# Replacements in a minibinder designed against cyanobacterial CheW

The target is a CheW protein from Cyanophyceae, or possibly one domain of it. CheW proteins couple receptors to kinases in bacterial sensory signalling.

Target sequence: MIGAKAIDTETMVATPGAFDVQECFAIRVGENVRLALPADLVREVAQIPPGEVCPLPGVPAALLGVVNRTGQLCWVLDLGAFLGLTGVASEAQQLLTTILVTTGNRRLALVVTALEGIFTADQPQVVPLPQQLQQRYRELFQGLVYRRGEALALLLPETVLAHLE

Starting minibinder, 77 residues: MSEEKLEELLKDARILAEIFGGSEEEKKIIEKLVRKMYKKGGGEELVEEYADKLSADMAKALRILYEIVEEVLEKER

Co-folded model of the target and the binder:
């Protein structure tokens, strides 16, 4: 009775590349640059006062410092600035919109311009970036996902961390 | 000039303009400029000319595309 159909169904659902349930957070960096994060990598979304971020000497400017989140330190990264875009303005009164991800042994709080919601990708397969675009972003992106026909670049947080070290 | 290479560059331009949130008008401008850069050169002047005629993100996208076009042209020499 039950056979290859069940396996095929599970294979079609269970084999997407870097994200399993096809759910992503849509985020915006710079003014209007559209990125996606796999939802299962996101631990927390928080608004953080800039004054809670403790700066570190001798690090790249995009690395704003560290913040204490429930007794654990997280690196705070201005993602737009890291990507060579307009970073988040350093207004003393402006809360930082942050998305906490965990990759490897580190917690990384990504500062973004906006969180624009959660969506289901139009299809489970990540579409590869052209090689020239991928080389320029140091393979920071797994590829493209689509939200109602509009492309978003799928960020790989683990490679972001590797570029900081 | 290779028509195949131009089509690859225009694909790159469409993808980058979409990710960078360009308006439909900005997307058309980017495609036209990439075509012009590949076929006629003058890419640095075009990037400078359009720096304040595009949104900040799209101006950055154009510079990225200019650099890609220059690498393609260098390989074709």
């Amino acid at each position: 009775m039950i056979g290859a159909k069940a396996i095929d169904t599970e294979t079609m659902v269970a084999t997407p590349g870097a994200f399993d349930v096809q759910e992503c957070f849509a985020i915006r960096v710079g003014e209007n640059v559209r990125l996606a994060l796999p939802a299962d990598l996101v631990r927390e979304v928080a608004q953080i006062p800039p004054g809670e971020v403790c700066p570190l000497p001798g690090v790249p400017a995009a690395l704003l410092g560290v913040v204490n989140r429930t007794g654990q330190l997280c690196w705070v990264l201005d993602l737009g600035a890291f990507l060579g875009l307009t970073g988040v303005a350093s207004e003393a009164q402006q809360l930082l919109t942050t998305i906490l991800v965990t990759t490897g042994n580190r917690r990384l709080a990504l500062v973004v311009t906006a969180l624009e919601g959660i969506f289901t990708a139009d299809q489970p397969q990540v579409v590869p970036l052209p090689q020239q675009l991928q080389q320029r972003y140091r393979e920071l992106f797994q590829g493209l996902v689509y939200r109602r026909g509009e492309a978003l670049a799928l960020l790989l947080p683990e490679t972001v961390l590797a570029h900081l070290e | 000039m290779s028509e195949e290479k131009l089509e690859e560059l225009l694909k790159d331009a469409r993808i980058l303009a979409e990710i960078f949130g360009g308006s439909e008008e900005e997307k058309k401008i980017i495609e036209k400029l990439v075509r012009k850069m590949y076929k006629k050169g003058g890419g640095e002047e075009l990037v400078e000319e359009y720096a304040d005629k595009l949104s900040a993100d799209m101006a950055k996208a154009l510079r990225i595309l200019y650099e890609i076009v220059e690498e393609v042209l260098e390989k074709e020499r």

The site on the target includes a strand and loop region from V29 to R34, a loop from G84 to T86, P130 and the helix bearing Q132, L133 and R136, and strands bearing L144, E150, A151 and A153. The starting binder meets it through helices 1 and 4. All structures and binding changes described here come from computation, not from experiment. Each mutant is made from the best design so far and compared with it.

## D57N and E71D

Carrying D57N and E71D, the binder is predicted to be greatly impaired in binding relative to the starting design. Both positions lie in helix 4. Binder D57 lies against target E31 and V33 and hydrogen-bonds to the backbone of E31 and N32, despite the nearby negative charge of E31. Binder E71 forms a salt bridge with target R136. The replacements remove the first residue's charge and shorten the second's reach. The mutant cannot be placed reliably on the target, and either change could be responsible. The starting design is kept.

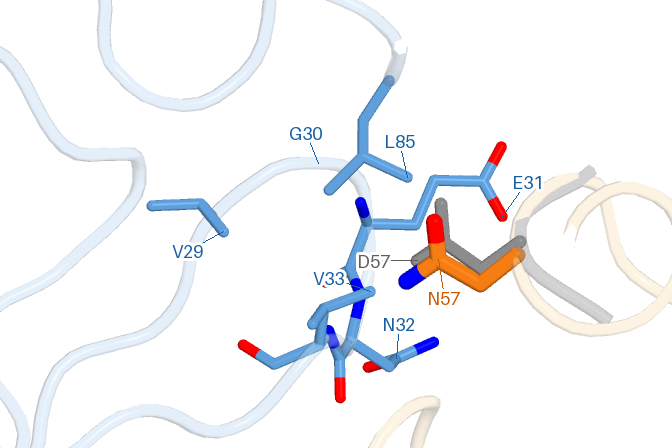
D57N, laid onto the earlier pose near target E31, N32 and V33, with the old side chain gray, the new one orange and target residues blue. The close-ups each come from a single predicted structure, whose polar contacts are dashed; the description keeps to bonds found in a majority of the models.

## E18S and E67L

Where E18S and E67L are made, the binder's predicted affinity slips. In helix 1, S18 keeps the hydrogen bond that E18 makes to the backbone of target A151, but loses the packing against E150 and A151. In helix 4, L67 rests against target R136, giving up the salt bridge and backbone hydrogen bond of E67. Binder I19 also loses touch with target L144. Reduced packing and lost charge pairing are both plausible causes, and neither replacement is retained.

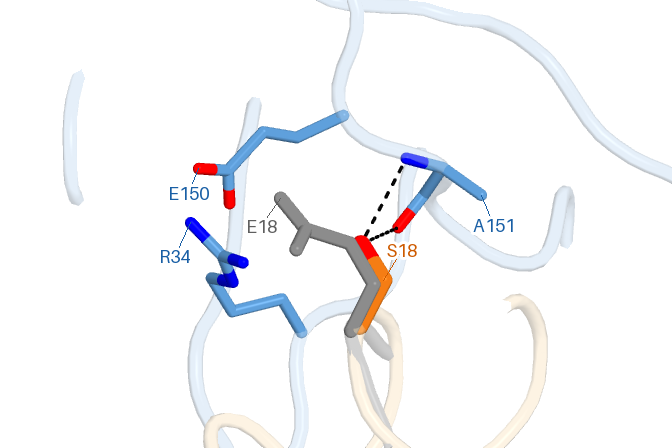
E18S near target R34, E150 and A151, with the old binder laid onto the new pose.

## I68N

I68N greatly weakens modelled binding to the target. Binder I68, in helix 4, fits against target Q132, L133 and R136, whereas the mutant has no dependable bound arrangement. One possible reason is that the asparagine amide sheds water beside L133 without finding a hydrogen-bond partner. The design keeps I68.

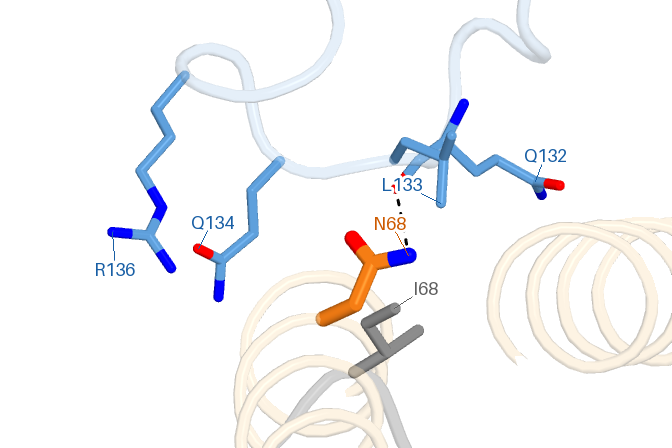
I68N with target Q132, L133 and R136.

## F20H and D57E

From what the model says, F20H with D57E likely diminishes binding by a large margin. Binder F20, in helix 1, makes a hydrophobic contact with target V33, for which histidine is a more polar partner. D57E preserves the charge but lengthens the side chain, which could displace the carboxylate from the target backbone at E31 and N32. The mutant's position is too uncertain to assign new contacts, and the pair is discarded with its effects unseparated.

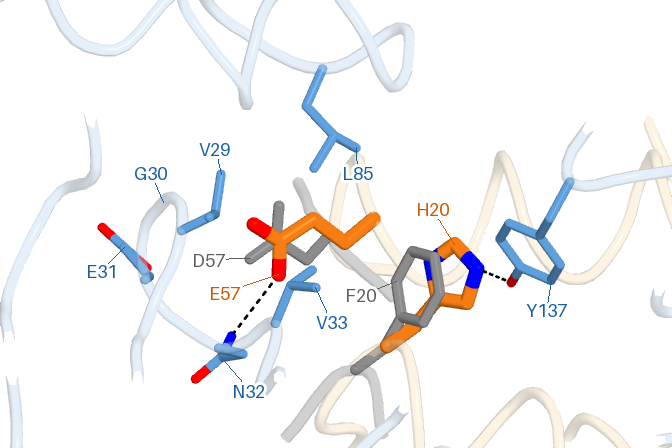
F20H and D57E with target E31, N32, V33 and L85.

## I15V and D57T

The replacements I15V in helix 1 and D57T in helix 4 are predicted to weaken binding severely. Binder I15 nestles against target P130 and L144, and valine offers them less hydrophobic surface. Threonine at 57 substitutes a branched, neutral side chain for the carboxylate beside the target's E31 loop. No reliable complex emerges to show which matters more, and both are dropped.

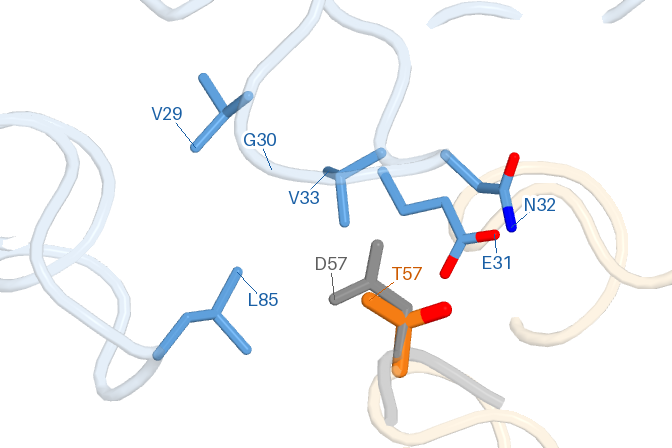
D57T with target E31, N32 and V33.

## V72A

Carrying V72A, the binder is about unchanged in predicted binding. Binder V72, in helix 4, only grazes target Q132, and alanine makes no persistent contact. The position appears peripheral, with little to lose from trimming. The starting design remains the best design so far.

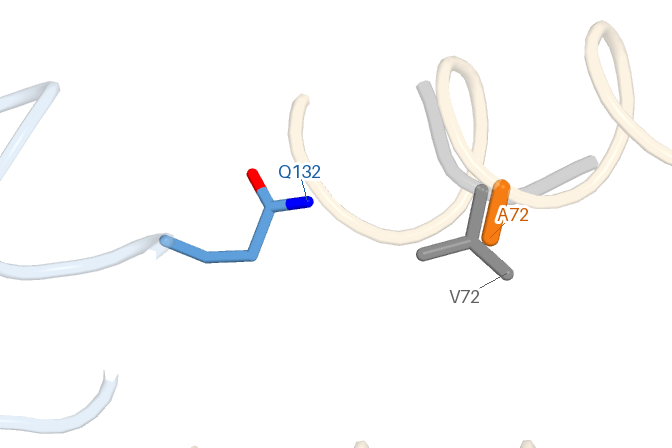
V72A with target Q132.

## K60E

Where K60E is made, computed affinity falls steeply. Binder K60, in helix 4, lies along target G84 and L85 and hydrogen-bonds to the G84 backbone. The mutant finds no trustworthy placement. Lysine can donate a hydrogen bond to a backbone carbonyl and glutamate cannot, which may explain the loss, as may the added negative charge near binder D57. K60 stays.

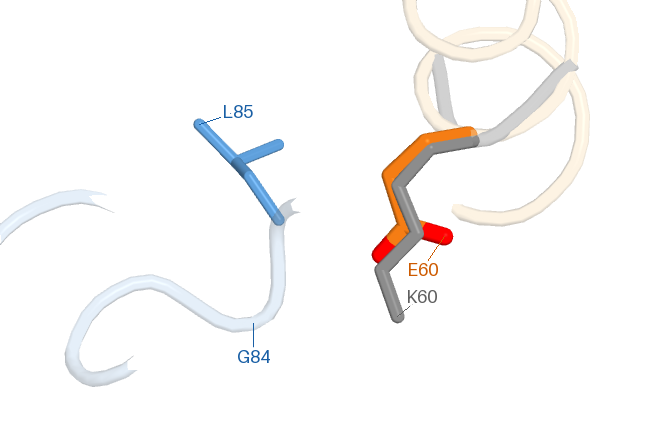
K60E, laid onto the earlier pose beside target G84 and L85.

## E18Q and D57N

E18Q with D57N sharply weakens predicted binding. Each turns an acid into an amide of similar size, one beside target E150 and A151, the other beside target E31 and N32. The bound arrangement is again unresolved, and the pair is not kept. Every mutant that alters binder D57 has fared very poorly, suggesting that the aspartate matters, although each also carries a second replacement.

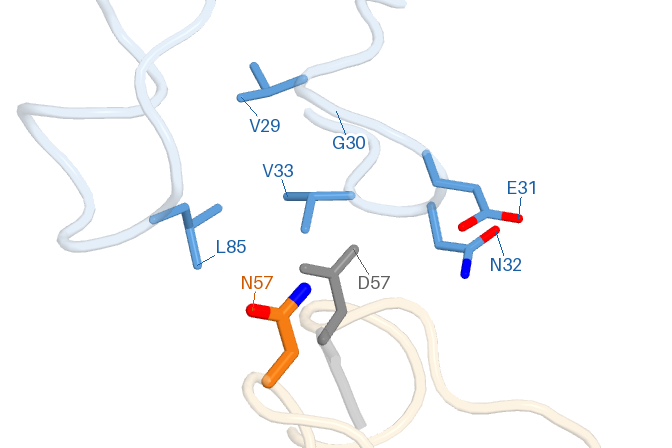
D57N with target E31, N32, V33 and L85.

## A56R

From what the model says, A56R likely enhances binding. Binder A56, in helix 4, scarcely reaches target E31, while the longer arginine settles against it. A positive charge may also ease the close approach of binder D57 and target E31, though no salt bridge is seen. This mutant becomes the best design so far.

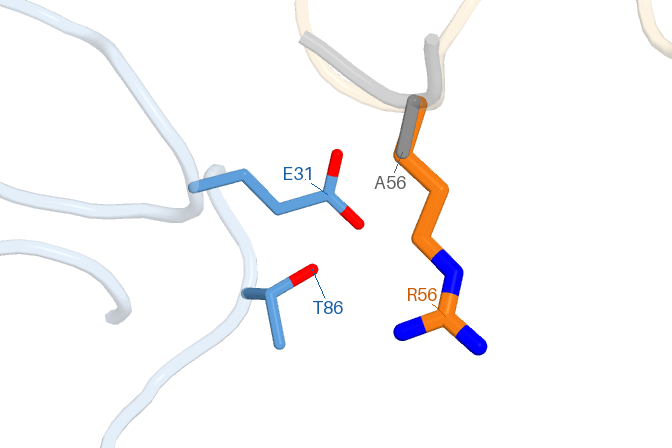
A56R with target E31 and T86.

## I68V

The helix 4 replacement I68V is expected to weaken binding. In the design carrying A56R, binder I68 leans on target Q132, and valine does the same. The contacts therefore do not explain the decline, and I68V is set aside.

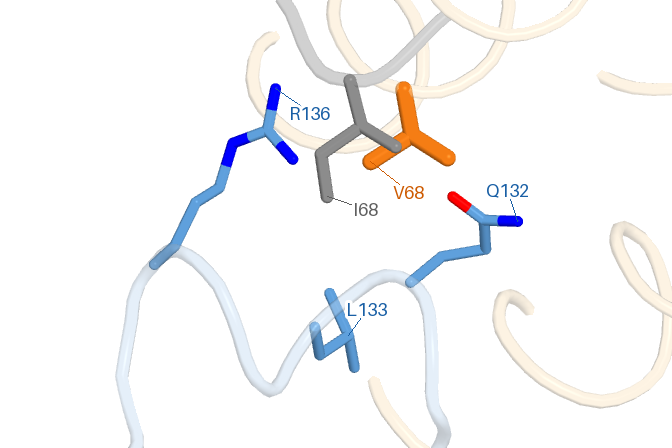
I68V with target Q132, L133 and R136.

## I68G

Carrying I68G, the binder is roughly level with the best design so far in predicted binding. Glycine merely brushes target Q132, but the interface shifts elsewhere. Binder S55 gains a hydrogen bond to target E31. Binder D57 meets target L85 and exchanges its hydrogen bond to the N32 backbone for one to the T86 backbone, while binder I19 leaves target L144 and A153. These shifts may offset the missing side chain. Since glycine is tolerated and valine is not, size alone cannot account for position 68. I68G is not carried forward.

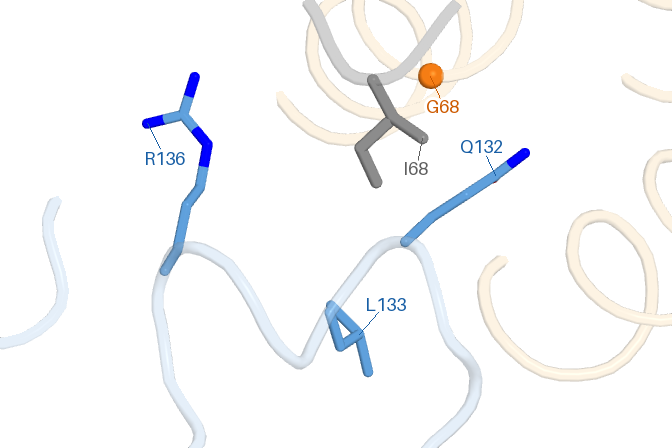
I68G with target Q132, L133 and R136.

## E25R

Where E25R is made, modelled affinity is essentially preserved. Neither side chain at this helix 2 position holds a lasting contact with the target, which probably explains why reversing the charge has so little effect. E25 is retained.

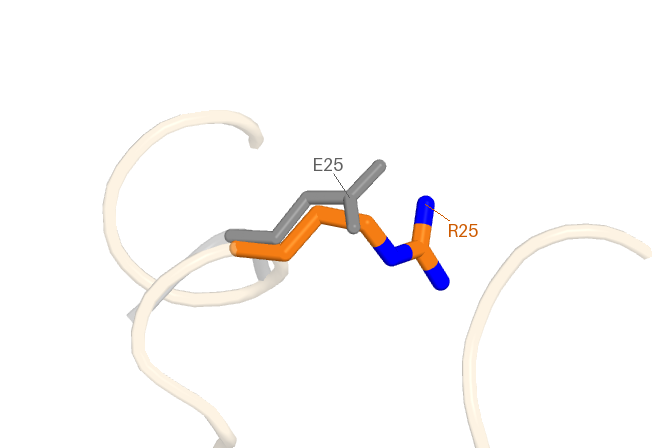
E25R, with no target residue close enough to be drawn.

## I19V

I19V strengthens predicted binding to the target. Binder I19, in helix 1, forms a backbone-to-backbone hydrogen bond with target R34 and sits against L144, A151 and A153. Valine keeps that bond and the A151 contact only. Elsewhere, binder S55 hydrogen-bonds to target E31, and binder D57 trades its contacts with target V33 and the N32 backbone for L85 and the T86 backbone. The smaller side chain may let the binder seat differently, but similar shifts accompany I68G without benefit, so they are not a full explanation. I19V joins A56R in the best design so far.

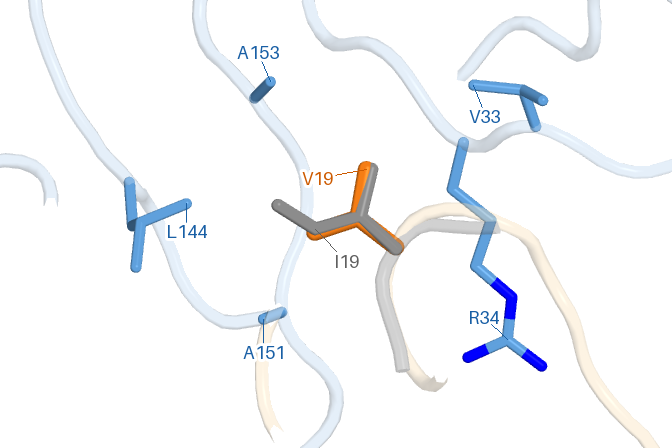
I19V with target R34, L144, A151 and A153.

## E67Q and I68E

From what the model says, E67Q with I68E likely diminishes binding. Neutral Q67 loses the salt bridge of binder E67 with target R136 and hardly meets that residue. Binder I68 here contacts target Q132, L133 and R136, while E68 retains only Q132, so moving the acid one position along helix 4 does not restore the charge pair. Either loss could contribute, and both replacements are left out.

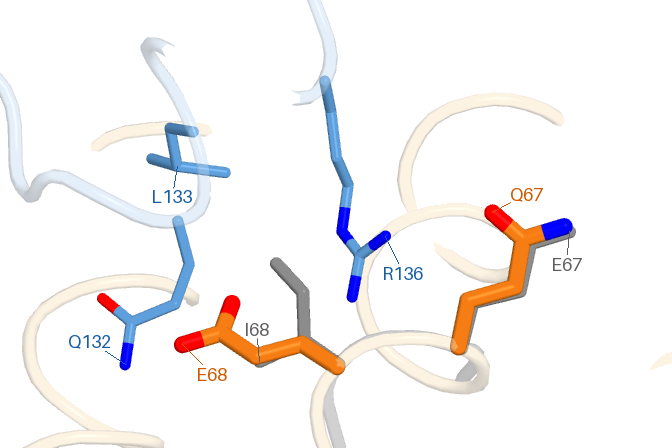
E67Q and I68E with target Q132, L133 and R136.

## D12V and K27R

The replacements D12V in helix 1 and K27R in helix 2 are predicted to strengthen binding. Binder D12 only skims target P130 and Q132, whereas valine sits snugly against both and reaches L133. Binder K27 has no regular target contact, and arginine brings its positive charge close to target R34, which is not obviously helpful. Binder E8 gains a hydrogen bond to target Q132, and binder I68 loses contact with L133. Hydrophobic packing by V12 is a plausible source of the gain, but neither replacement is tested alone. Both are carried forward.

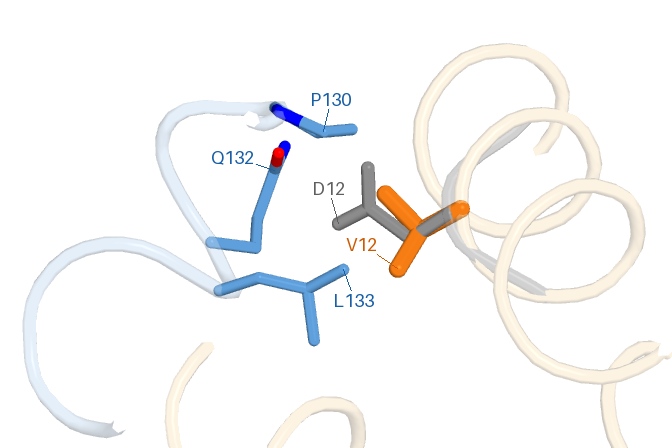
D12V with target P130, Q132 and L133.

## The resulting design

The best design overall carries D12V, I19V, K27R and A56R. It is predicted to bind far better than the starting design, with a confidently modelled interface.

Final sequence: MSEEKLEELLKVARILAEVFGGSEEERKIIEKLVRKMYKKGGGEELVEEYADKLSRDMAKALRILYEIVEEVLEKER

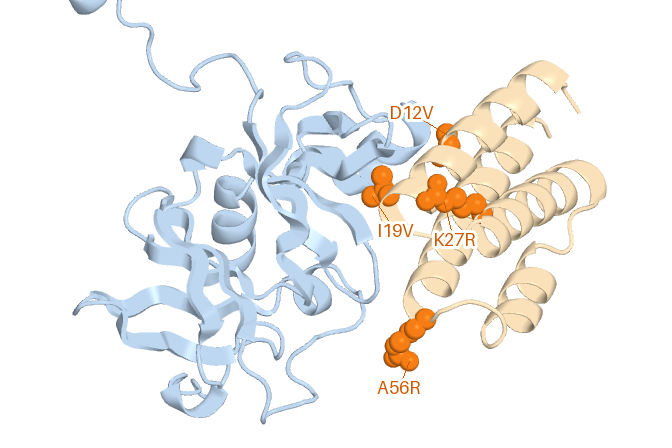
The final complex, with the target pale blue, the binder pale orange and side chains that differ from the start as orange spheres.

## What the predictions favor against this target

In helix 1, the predictions favor hydrophobic side chains, with binder V12, I15 and L16 covering target P130, L133 and L144, and binder F20 against target V33 and L85. Valine is preferred to isoleucine at binder position 19, whose backbone bonds to target R34. Binder E8 and E18 add hydrogen bonds to target Q132 and the A151 backbone.

Helix 4 needs more polar chemistry. Binder S55, R56 and D57 gather at target E31, binder K60 bonds to the target G84 backbone, and binder E67 and E71 pair with target R136. R56 and K60 are supported by single replacements, whereas the case for D57, E67 and E71 rests on their contacts and on double mutants.

The predictions argue against an acid at binder position 60 and against asparagine or valine in place of I68, although glycine is tolerated there. Less conclusively, they disfavor replacing D57 or removing the charge of E67. Binder positions 25 and 72 make little difference in the replacements tried.